# Point mutations in a nanobody against dihydroneopterin aldolase

## The starting design and its site

The target was 7,8-dihydroneopterin aldolase from Bacteroidales, an enzyme of folate biosynthesis, and the binder was a nanobody of 122 residues. Structures and outcomes alike were computed, not measured. Both chains are numbered sequentially from their first residue, so the nanobody numbers follow no antibody scheme.

Target sequence: MKTIEIALSDLHFHARHGVFKQENIVGNEFIVALNVRIPFTDGIDDDDLDATISYADLYDIIADEMKRPRKLLETVANDICLRICGKWPQILSGEITICKSTPPIPGITGSASVRLFF

Starting nanobody sequence: EVQLQASGGGFVQPGGSLRLSCAASGSTFGILYIGWFRQAPGKEREFVSAINIIGGPYSYYADSVKGRFTISRDNSKNTVYLQMNSLRAEDTATYYCAPVDAERETPANGYWGQGTQVTVSS

Here is the predicted structure of the unmutated complex.
């Protein structure tokens, strides 16, 4: 089947996800990426906006879920997945990555991330 | 872990109809599509149809069955159905239901489960 990937990359958010109270108060910087695949349909040949998914609408869902603090990044990723797949049933598959830029781990010099494949 | 059980196969004359059922038990967590595959003796397994189980139903079909088969779901019963109409001899196969990798049109995670036999003959 011919498919299209719609992607958002390097989305920066300040958010309060985490298991420590300090994280829930001060927050952290997160980098989010999303891609989804949909069928290529005749509506795309006809330049029909309804034949695709607006990446502005995808961004709005991501931004909304990033505003609601969660303990697990896996939970955030899954909530985003359920919302986008519920709104656009034509989504065939996708991938969400949520990266915490400065995880509160003593001695760490890098970042930590979770990735959900769907 | 999801367990998918196909049933409803049988013997039918050409032009007849059958309805297959795919009952899910266990968790459907992380599954977007459930669908049907079939394998005739000596042939490779082929994709038949799939339906999205998360949001509103979105379904699609192999070209060979479009217009004759209809996939549906009842999420309250965790069951997916395949209504097969206008059956032909070439529809004779073992039918399997599985989680679907929709992009590849293959069973997800390699799971094939037990099938149900459909035989279309005079």
């Amino acid at each position: 089947m011919k498919t299209i990937e719609i992607a958002l990359s390097d989305l920066h958010f300040h958010a309060r996800h985490g298991v420590f109270k300090q994280e829930n108060i001060v927050g952290n910087e997160f980098i989010v990426a999303l891609n989804v695949r949909i069928p290529f349909t005749d509506g795309i040949d006809d330049d029909d906006l309804d034949a695709t998914i607006s990446y502005a609408d995808l961004y709005d869902i991501i931004a909304d879920e990033m505003k609601r603090p969660r303990k697990l990044l896996e939970t955030v990723a899954n909530d985003i997945c359920l919302r986008i797949c519920g709104k656009w049933p034509q989504i065939l598959s996708g991938e969400i990555t949520i990266c915490k830029s400065t995880p509160p781990i003593p001695g760490i010099t890098g970042s930590a991330s979770v990735r959900l494949f769907f | 872990e999801v367990q998918l059980q196909a049933s409803g196969g049988g013997f039918v004359q050409p032009g007849g109809s059958l309805r297959l059922s795919c009952a899910a038990s266990g968790s459907t967590f992380g599954i977007l599509y459930i669908g049907w595959f079939r394998q005739a003796p000596g042939k490779e397994r082929e994709f038949v149809s799939a339906i999205n189980i998360i949001g509103g139903p979105y379904s699609y079909y192999a070209d060979s069955v479009k217009g004759r088969f209809t996939i549906s779901r009842d999420n309250s019963k965790n069951t997916v159905y395949l209504q097969m109409n206008s059956l032909r001899a070439e529809d004779t196969a073992t039918y399997y239901c599985a989680p679907v990798d929709a992009e590849r049109e293959t069973p997800a995670n390699g799971y094939w489960g037990q099938g149900t036999q459909v035989t279309v003959s005079s």

The nanobody sat on a largely nonpolar patch of the target. In CDR1, Phe29 packed on the target's Asn78, Leu32 packed on Cys85 and Phe118, and Tyr33 hydrogen-bonded to the backbone of Pro89 and Ile91 while packing on Leu92. In CDR2, Asn52 hydrogen-bonded to the backbone of Pro89 and packed on that residue, Ile54 packed on Cys85, and Tyr58 lay against Pro39, Pro89 and Gln90. The framework residue Tyr60 packed on Met1. In CDR3, Ala102 packed on Leu92, and Glu103 formed a salt bridge with Arg37. Each variant below was compared with the reference, meaning the best design at that point, which at first was this one.

## Glutamate in place of Leu32, phenylalanine in place of Tyr58

The first variant carried two mutations. Leu32 of the binder packed on the target's Cys85 and Phe118, and Tyr58 on Pro39, Pro89 and Gln90. The double mutant was predicted to bind the target less avidly than the reference, which stayed as it was. The model could not place either new side chain reliably. A charged glutamate probably suits the nonpolar surroundings of Leu32 poorly, but this pair alone could not apportion the loss.

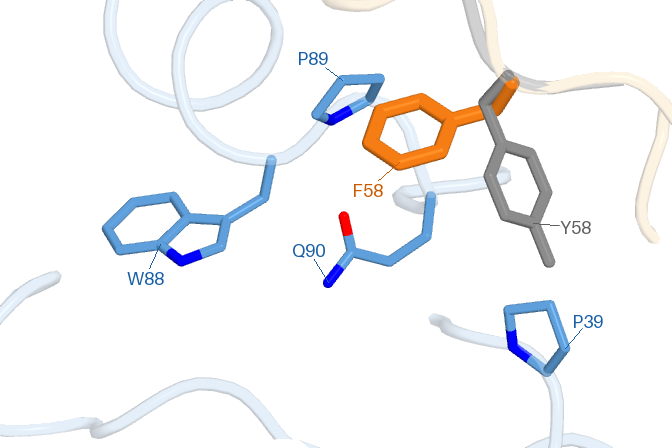
Close-up of phenylalanine (orange) in place of Tyr58 (gray), laid onto the earlier design's pose, with target residues Pro39, Trp88, Pro89 and Gln90 in blue. In every panel, a dashed line is a polar contact in that particular model; the text follows the consensus of the predictions, so the two can differ.

## Glutamine in place of Asn52, serine in place of Ile54

Both mutations fell in CDR2. Asn52 hydrogen-bonded to the backbone of the target's Pro89 and packed on it, while Ile54 packed on Cys85. For this variant, the interface with the target was predicted to bind worse, and neither mutation was kept. No trustworthy placement emerged for glutamine or serine. Serine is smaller and more polar than isoleucine, which may have weakened the nonpolar contact, but the effect of the longer glutamine could not be separated from it.

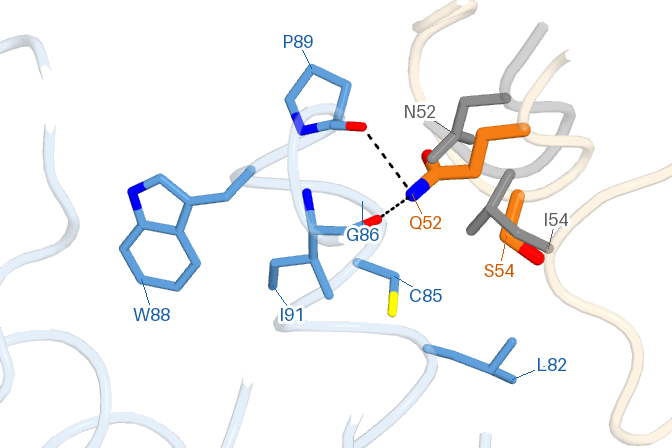
Close-up of glutamine in place of Asn52 and serine in place of Ile54, with target residues Leu82, Cys85, Gly86, Trp88, Pro89 and Ile91.

## Phenylalanine in place of Tyr58, serine in place of Glu105

Here the Tyr58 mutation returned with a different partner. Tyr58 packed on the target's Pro39, Pro89 and Gln90, whereas Glu105, in CDR3, only grazed Met1. What the pair did to this binder, by prediction, was to leave affinity about where it stood, and the reference was retained. Phe58 packed on the same three residues as the tyrosine had, and Ser105 made no lasting contact. The ring of Tyr58 therefore seemed to matter more than its hydroxyl, although a small effect of one mutation could have hidden behind the other.

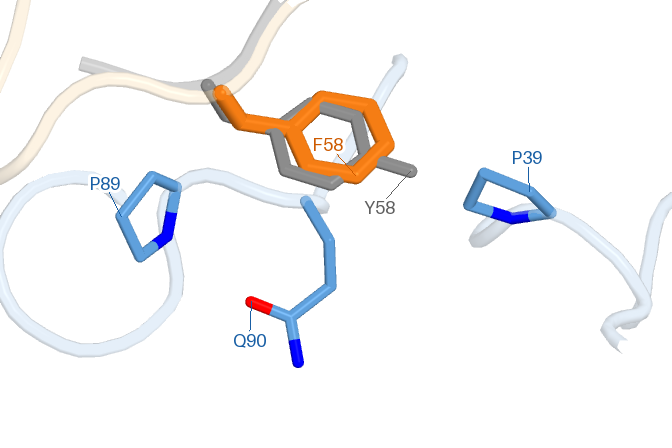
Close-up of phenylalanine in place of Tyr58, with target residues Pro39, Pro89 and Gln90.

## Tryptophan in place of Ile54

Ile54 of the binder packed on the target's Cys85. The tryptophan mutant was expected to bind the target about as well as the reference did, and isoleucine stayed in place. Trp54 packed on Leu82 as well as Cys85 and hydrogen-bonded to the backbone of Leu82. These additions brought no predicted gain; the cost of burying so large a side chain may have offset them.

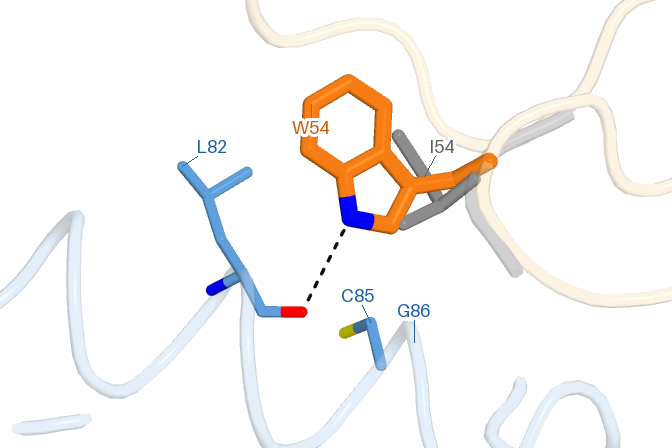
Close-up of tryptophan in place of Ile54, with target residues Leu82, Cys85 and Gly86.

## Histidine in place of Ile54, tryptophan in place of Glu103

This variant joined a CDR2 mutation to one in CDR3. Ile54 packed on the target's Cys85, and Glu103 held a salt bridge with Arg37. For the double mutant, the interface was predicted to bind worse than that of the reference, which was left unchanged. Neither new residue could be positioned with confidence. Tryptophan cannot replace the charge that glutamate offers Arg37, and histidine is more polar than isoleucine; either change, or both, could account for the loss.

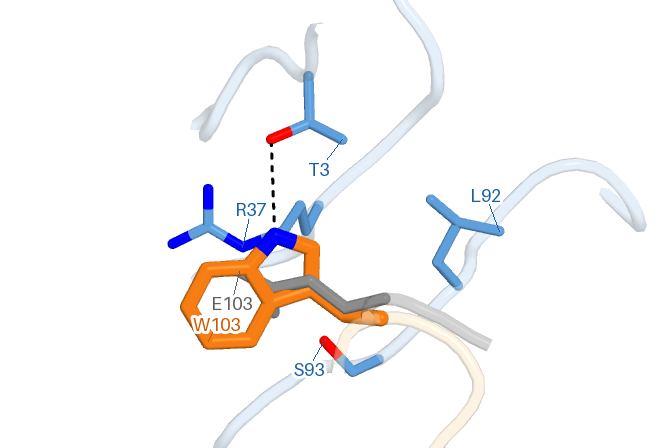
Close-up of tryptophan in place of Glu103, with target residues Thr3, Arg37, Leu92 and Ser93.

## Leucine in place of Ile54, serine in place of Glu105

Ile54 packed on the target's Cys85, and Glu105 made only slight contact with Met1. The predicted effect of this pair on the binder was to keep affinity about the same, so the reference stood. Leu54 reached Leu82 in addition to Cys85, while Ser105 again had no steady partner on the target. Leucine is as nonpolar as isoleucine and of equal size, which probably explains why the exchange was tolerated.

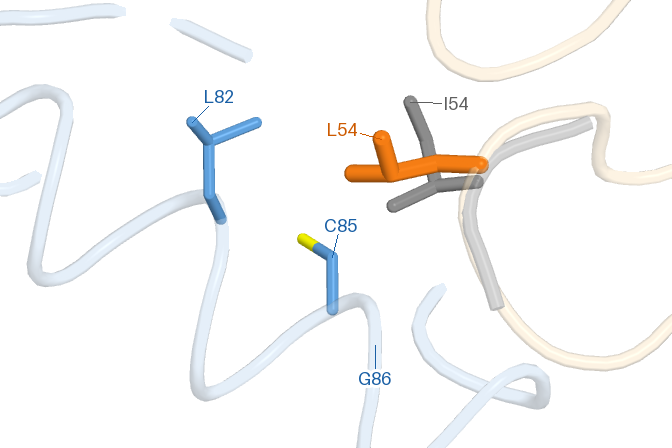
Close-up of leucine in place of Ile54, with target residues Leu82, Cys85 and Gly86.

## Valine in place of Phe29, tyrosine in place of Asn52

Phe29 packed on the target's Asn78, and Asn52 both hydrogen-bonded to the backbone of Pro89 and packed on it. The double mutant was predicted to bind the target less avidly than the reference, and neither mutation was carried forward. The modelled positions of both new side chains were too uncertain to interpret. The bulk of tyrosine may not have fitted where asparagine had sat, but the pair did not show which mutation was at fault.

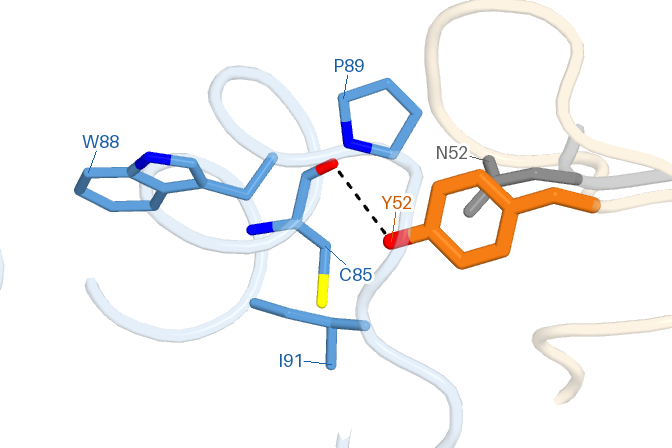
Close-up of tyrosine in place of Asn52, with target residues Cys85, Trp88, Pro89 and Ile91.

## Serine in place of Leu32

Leu32 packed on the target's Cys85 and Phe118, and here it was mutated alone. For the serine variant, the interface with the target was predicted to bind worse, and leucine was retained. Ser32 had no dependable position in the model. Because this mutation stood alone, the loss belonged to position 32, where a small polar side chain probably gave up the nonpolar packing that leucine supplied.

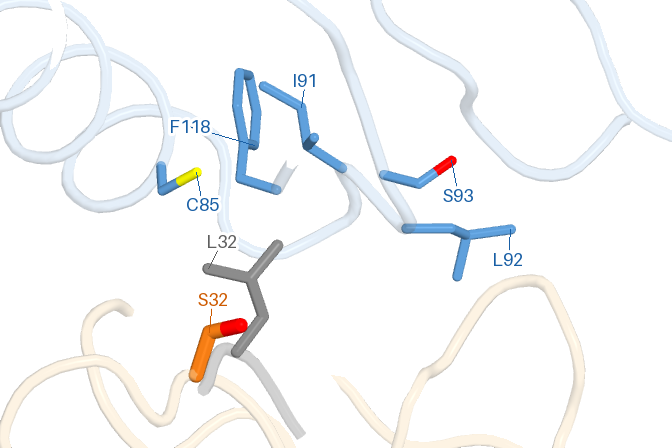
Close-up of serine in place of Leu32, with target residues Cys85, Ile91, Leu92, Ser93 and Phe118.

## Aspartate in place of Tyr58, valine in place of Ala102

Tyr58 packed on the target's Pro39, Pro89 and Gln90, and Ala102 on Leu92. Together, the two mutations were predicted to lower the binder's affinity, and the reference did not change. Neither Asp58 nor Val102 was placed reliably. A charged aspartate is a poor substitute for an aromatic ring beside prolines, which is a plausible cause, though the contribution of Val102 remained unknown.

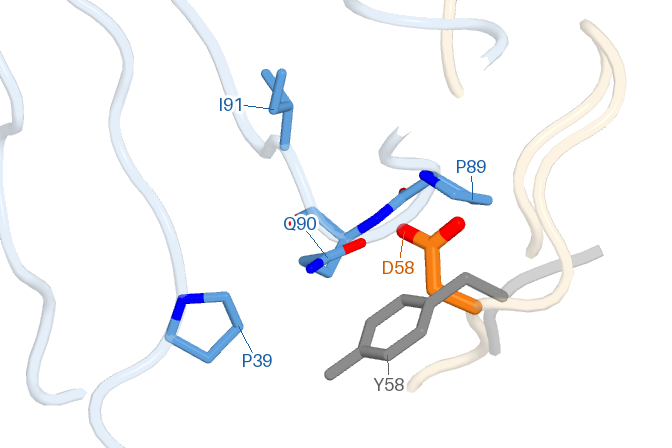
Close-up of aspartate in place of Tyr58, laid onto the earlier design's pose, with target residues Pro39, Pro89, Gln90 and Ile91.

## Isoleucine in place of Leu32

This mutation kept position 32 nonpolar and changed only the branching of the side chain. Leu32 packed on the target's Cys85 and Phe118. The isoleucine mutant was nevertheless expected to bind the target less avidly than the reference, so leucine stayed. The model offered no secure placement for Ile32. Since the two residues are equal in size and similarly greasy, the shape of leucine itself probably mattered here.

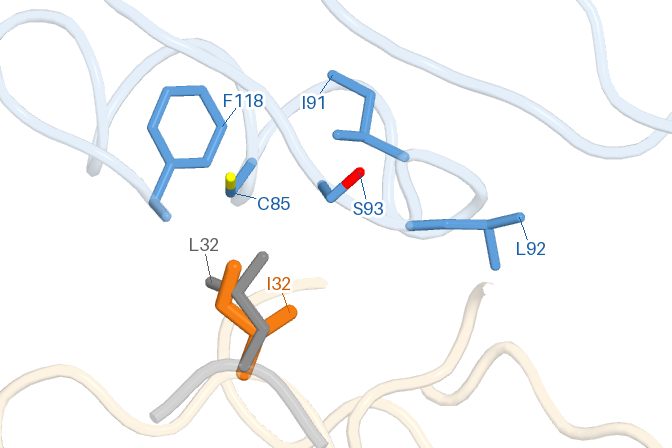
Close-up of isoleucine in place of Leu32, with target residues Cys85, Ile91, Leu92, Ser93 and Phe118.

## Lysine in place of Glu105

Glu105 of the binder lay at the edge of the interface, in slight contact with the target's Met1. For the lysine variant, the interface was predicted to bind about as well as before, and the reference was kept. Lys105 touched Met1 just as lightly. Elsewhere, Tyr60 now packed on Leu92 and Glu103 on Thr3, while Tyr33 and Ala102 lost their packing on Leu92. With so little contact at position 105, even a reversal of charge probably had little to act on.

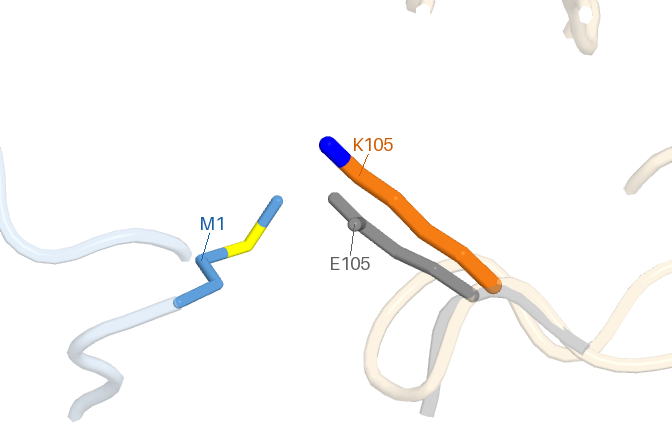
Close-up of lysine in place of Glu105, with target residue Met1.

## Aspartate in place of Gly55

Gly55, in CDR2, sat close to the target's Cys85 and Gly86 with only marginal contact. The predicted consequence of aspartate for this binder was lower affinity, and glycine was retained. Asp55 could not be modelled with confidence. Glycine has no side chain, so the mutation brought both bulk and charge to a close, mostly nonpolar spot; either may have been unwelcome.

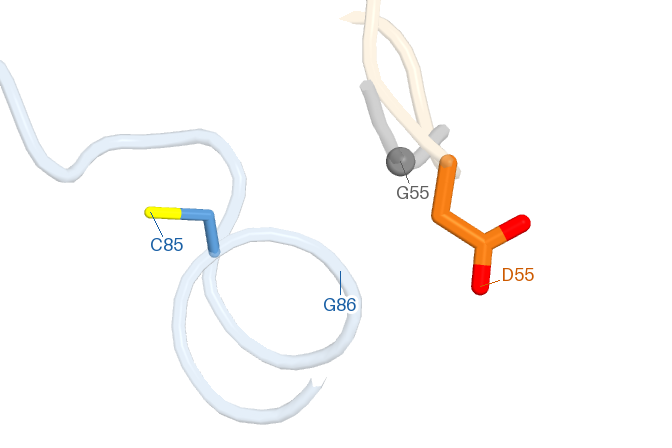
Close-up of aspartate in place of Gly55, with target residues Cys85 and Gly86.

## Histidine in place of Tyr33

Tyr33 hydrogen-bonded to the backbone of the target's Pro89 and Ile91 and packed on Leu92. The histidine mutant was predicted to bind the target more avidly than the reference, and it became the new reference. His33 kept the packing on Leu92 but not the hydrogen bonds. Tyr60 now packed on Leu92 and Glu103 on Thr3, whereas Asn52 lost its contacts with Pro89 and Ala102 its packing on Leu92. The contacts did not explain the gain: the same two additions had accompanied Lys105 without any predicted benefit.

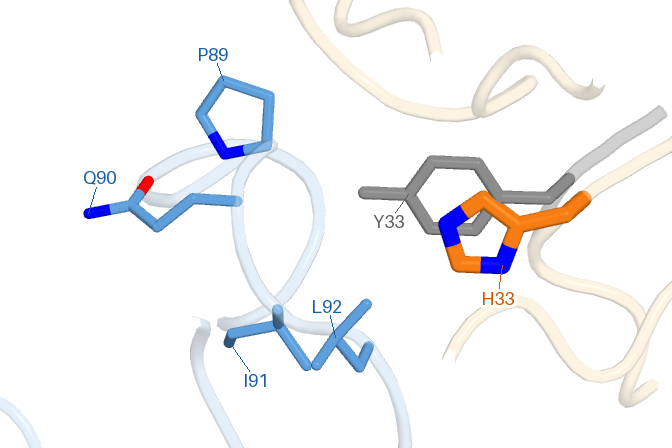
Close-up of histidine in place of Tyr33, with target residues Pro89, Gln90, Ile91 and Leu92.

## Isoleucine in place of Ala102

In the new reference, Ala102 made only light contact with the target's Met1 and Leu92. For the isoleucine variant, the interface was predicted to bind far worse, and alanine was kept. Ile102 had no reliable position in the model. Its added bulk may have been hard to accommodate on this background, but without a trustworthy pose that remained a guess.

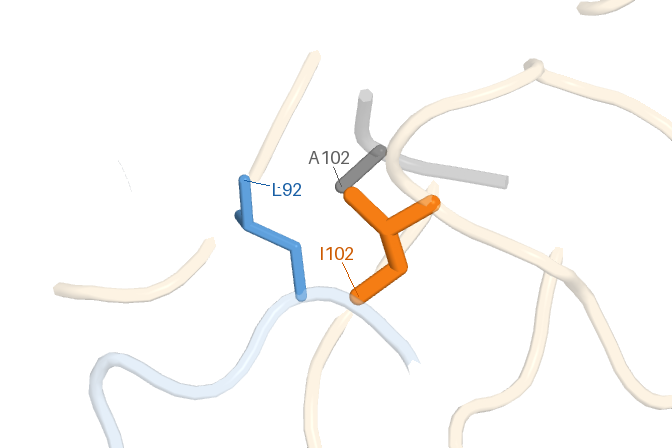
Close-up of isoleucine in place of Ala102, with target residue Leu92.

## Valine in place of Phe29, isoleucine in place of Ala102

The same CDR3 mutation was now paired with one in CDR1. Phe29 packed on the target's Asn78, and Ala102 lightly touched Met1 and Leu92. Together, the mutations were predicted to raise the binder's affinity, and both were carried forward. Val29 still packed on Asn78, Ile102 now packed on Leu92, and Ile54 gained packing on Leu82. The nonpolar contact of Ile102 may have helped, but the contacts did not show why isoleucine did well with Val29 and so badly without it. Valine at position 29 was never tested alone on this background.

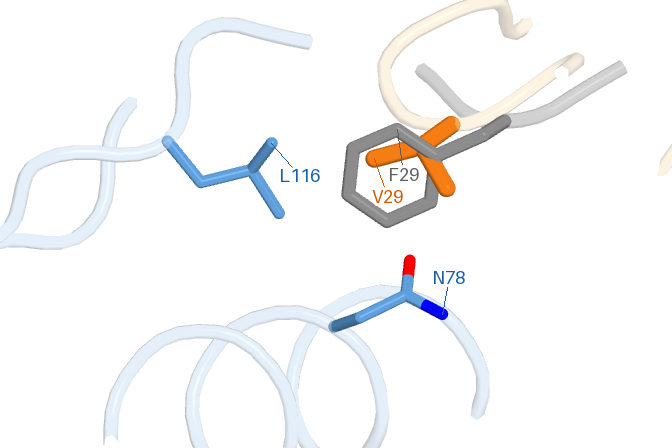
Close-up of valine in place of Phe29, with target residues Asn78 and Leu116.

## Isoleucine in place of Glu103

By this stage Glu103 hydrogen-bonded to the target's Thr3, packed on it and held the salt bridge with Arg37. The isoleucine mutant was expected to bind the target about as well as the reference did, and glutamate was retained. Ile103 packed on Thr3, Arg37 and Leu92. Broader nonpolar packing had probably compensated for the lost polar interactions.

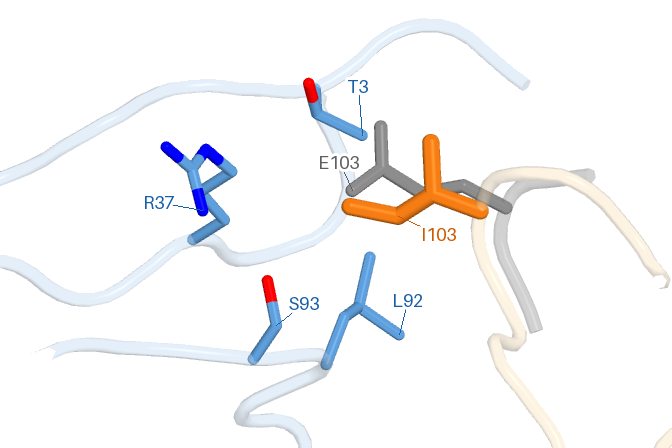
Close-up of isoleucine in place of Glu103, with target residues Thr3, Arg37, Leu92 and Ser93.

## Valine in place of Tyr58

In the current reference, Tyr58 packed only on the target's Pro89. For the valine variant, the interface was predicted to bind far better, and the mutation was adopted. Val58 packed on Pro89 as the tyrosine had. A compact nonpolar side chain may suit the proline well, yet an unchanged contact could not account for so large a gain.

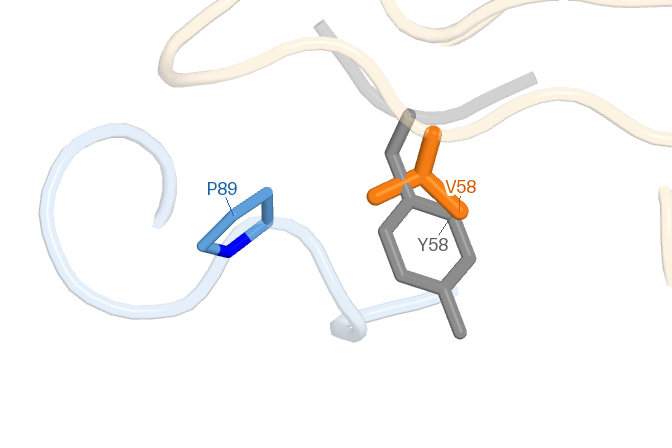
Close-up of valine in place of Tyr58, with target residue Pro89.

## The best design and what the target favored

This last variant was the best design overall. It combined Val29, His33, Val58 and Ile102, and was predicted to bind far better than the starting nanobody.

Best nanobody sequence: EVQLQASGGGFVQPGGSLRLSCAASGSTVGILHIGWFRQAPGKEREFVSAINIIGGPVSYYADSVKGRFTISRDNSKNTVYLQMNSLRAEDTATYYCAPVDIERETPANGYWGQGTQVTVSS

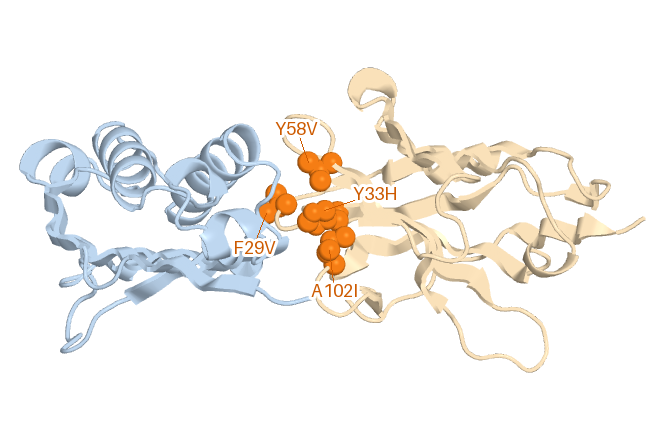
The whole complex of the best design, with the target in pale blue, the binder in pale orange and the side chains that differ from the start as orange spheres.

The predictions favored a nonpolar binder surface with a few well-placed polar groups. Leu32, against the target's Cys85 and Phe118, was the most exacting position: serine and isoleucine each lowered predicted affinity on their own, and glutamate did so in a pair. Position 54, facing Leu82 and Cys85, accepted isoleucine, leucine or tryptophan, while serine and histidine appeared only in weaker pairs. Beside it, Gly55 was best left without a side chain.

At position 58, against Pro89, valine was strongly favored, phenylalanine was tolerated, and aspartate was doubtful. Histidine was preferred to tyrosine at position 33, near Leu92, for reasons the contacts left open. Isoleucine at position 102 also packed on Leu92, but was favored only together with Val29. Position 103, near Thr3 and Arg37, took either glutamate or isoleucine; tryptophan there was tried only in a weaker pair. Asn52 was better left alone in the original background, though both of its replacements came with a second mutation. Position 105 had little influence.

The predictions therefore advise against placing charge or small polar groups in the nonpolar contacts around Cys85, and against judging a mutation by its number of contacts or on a single background.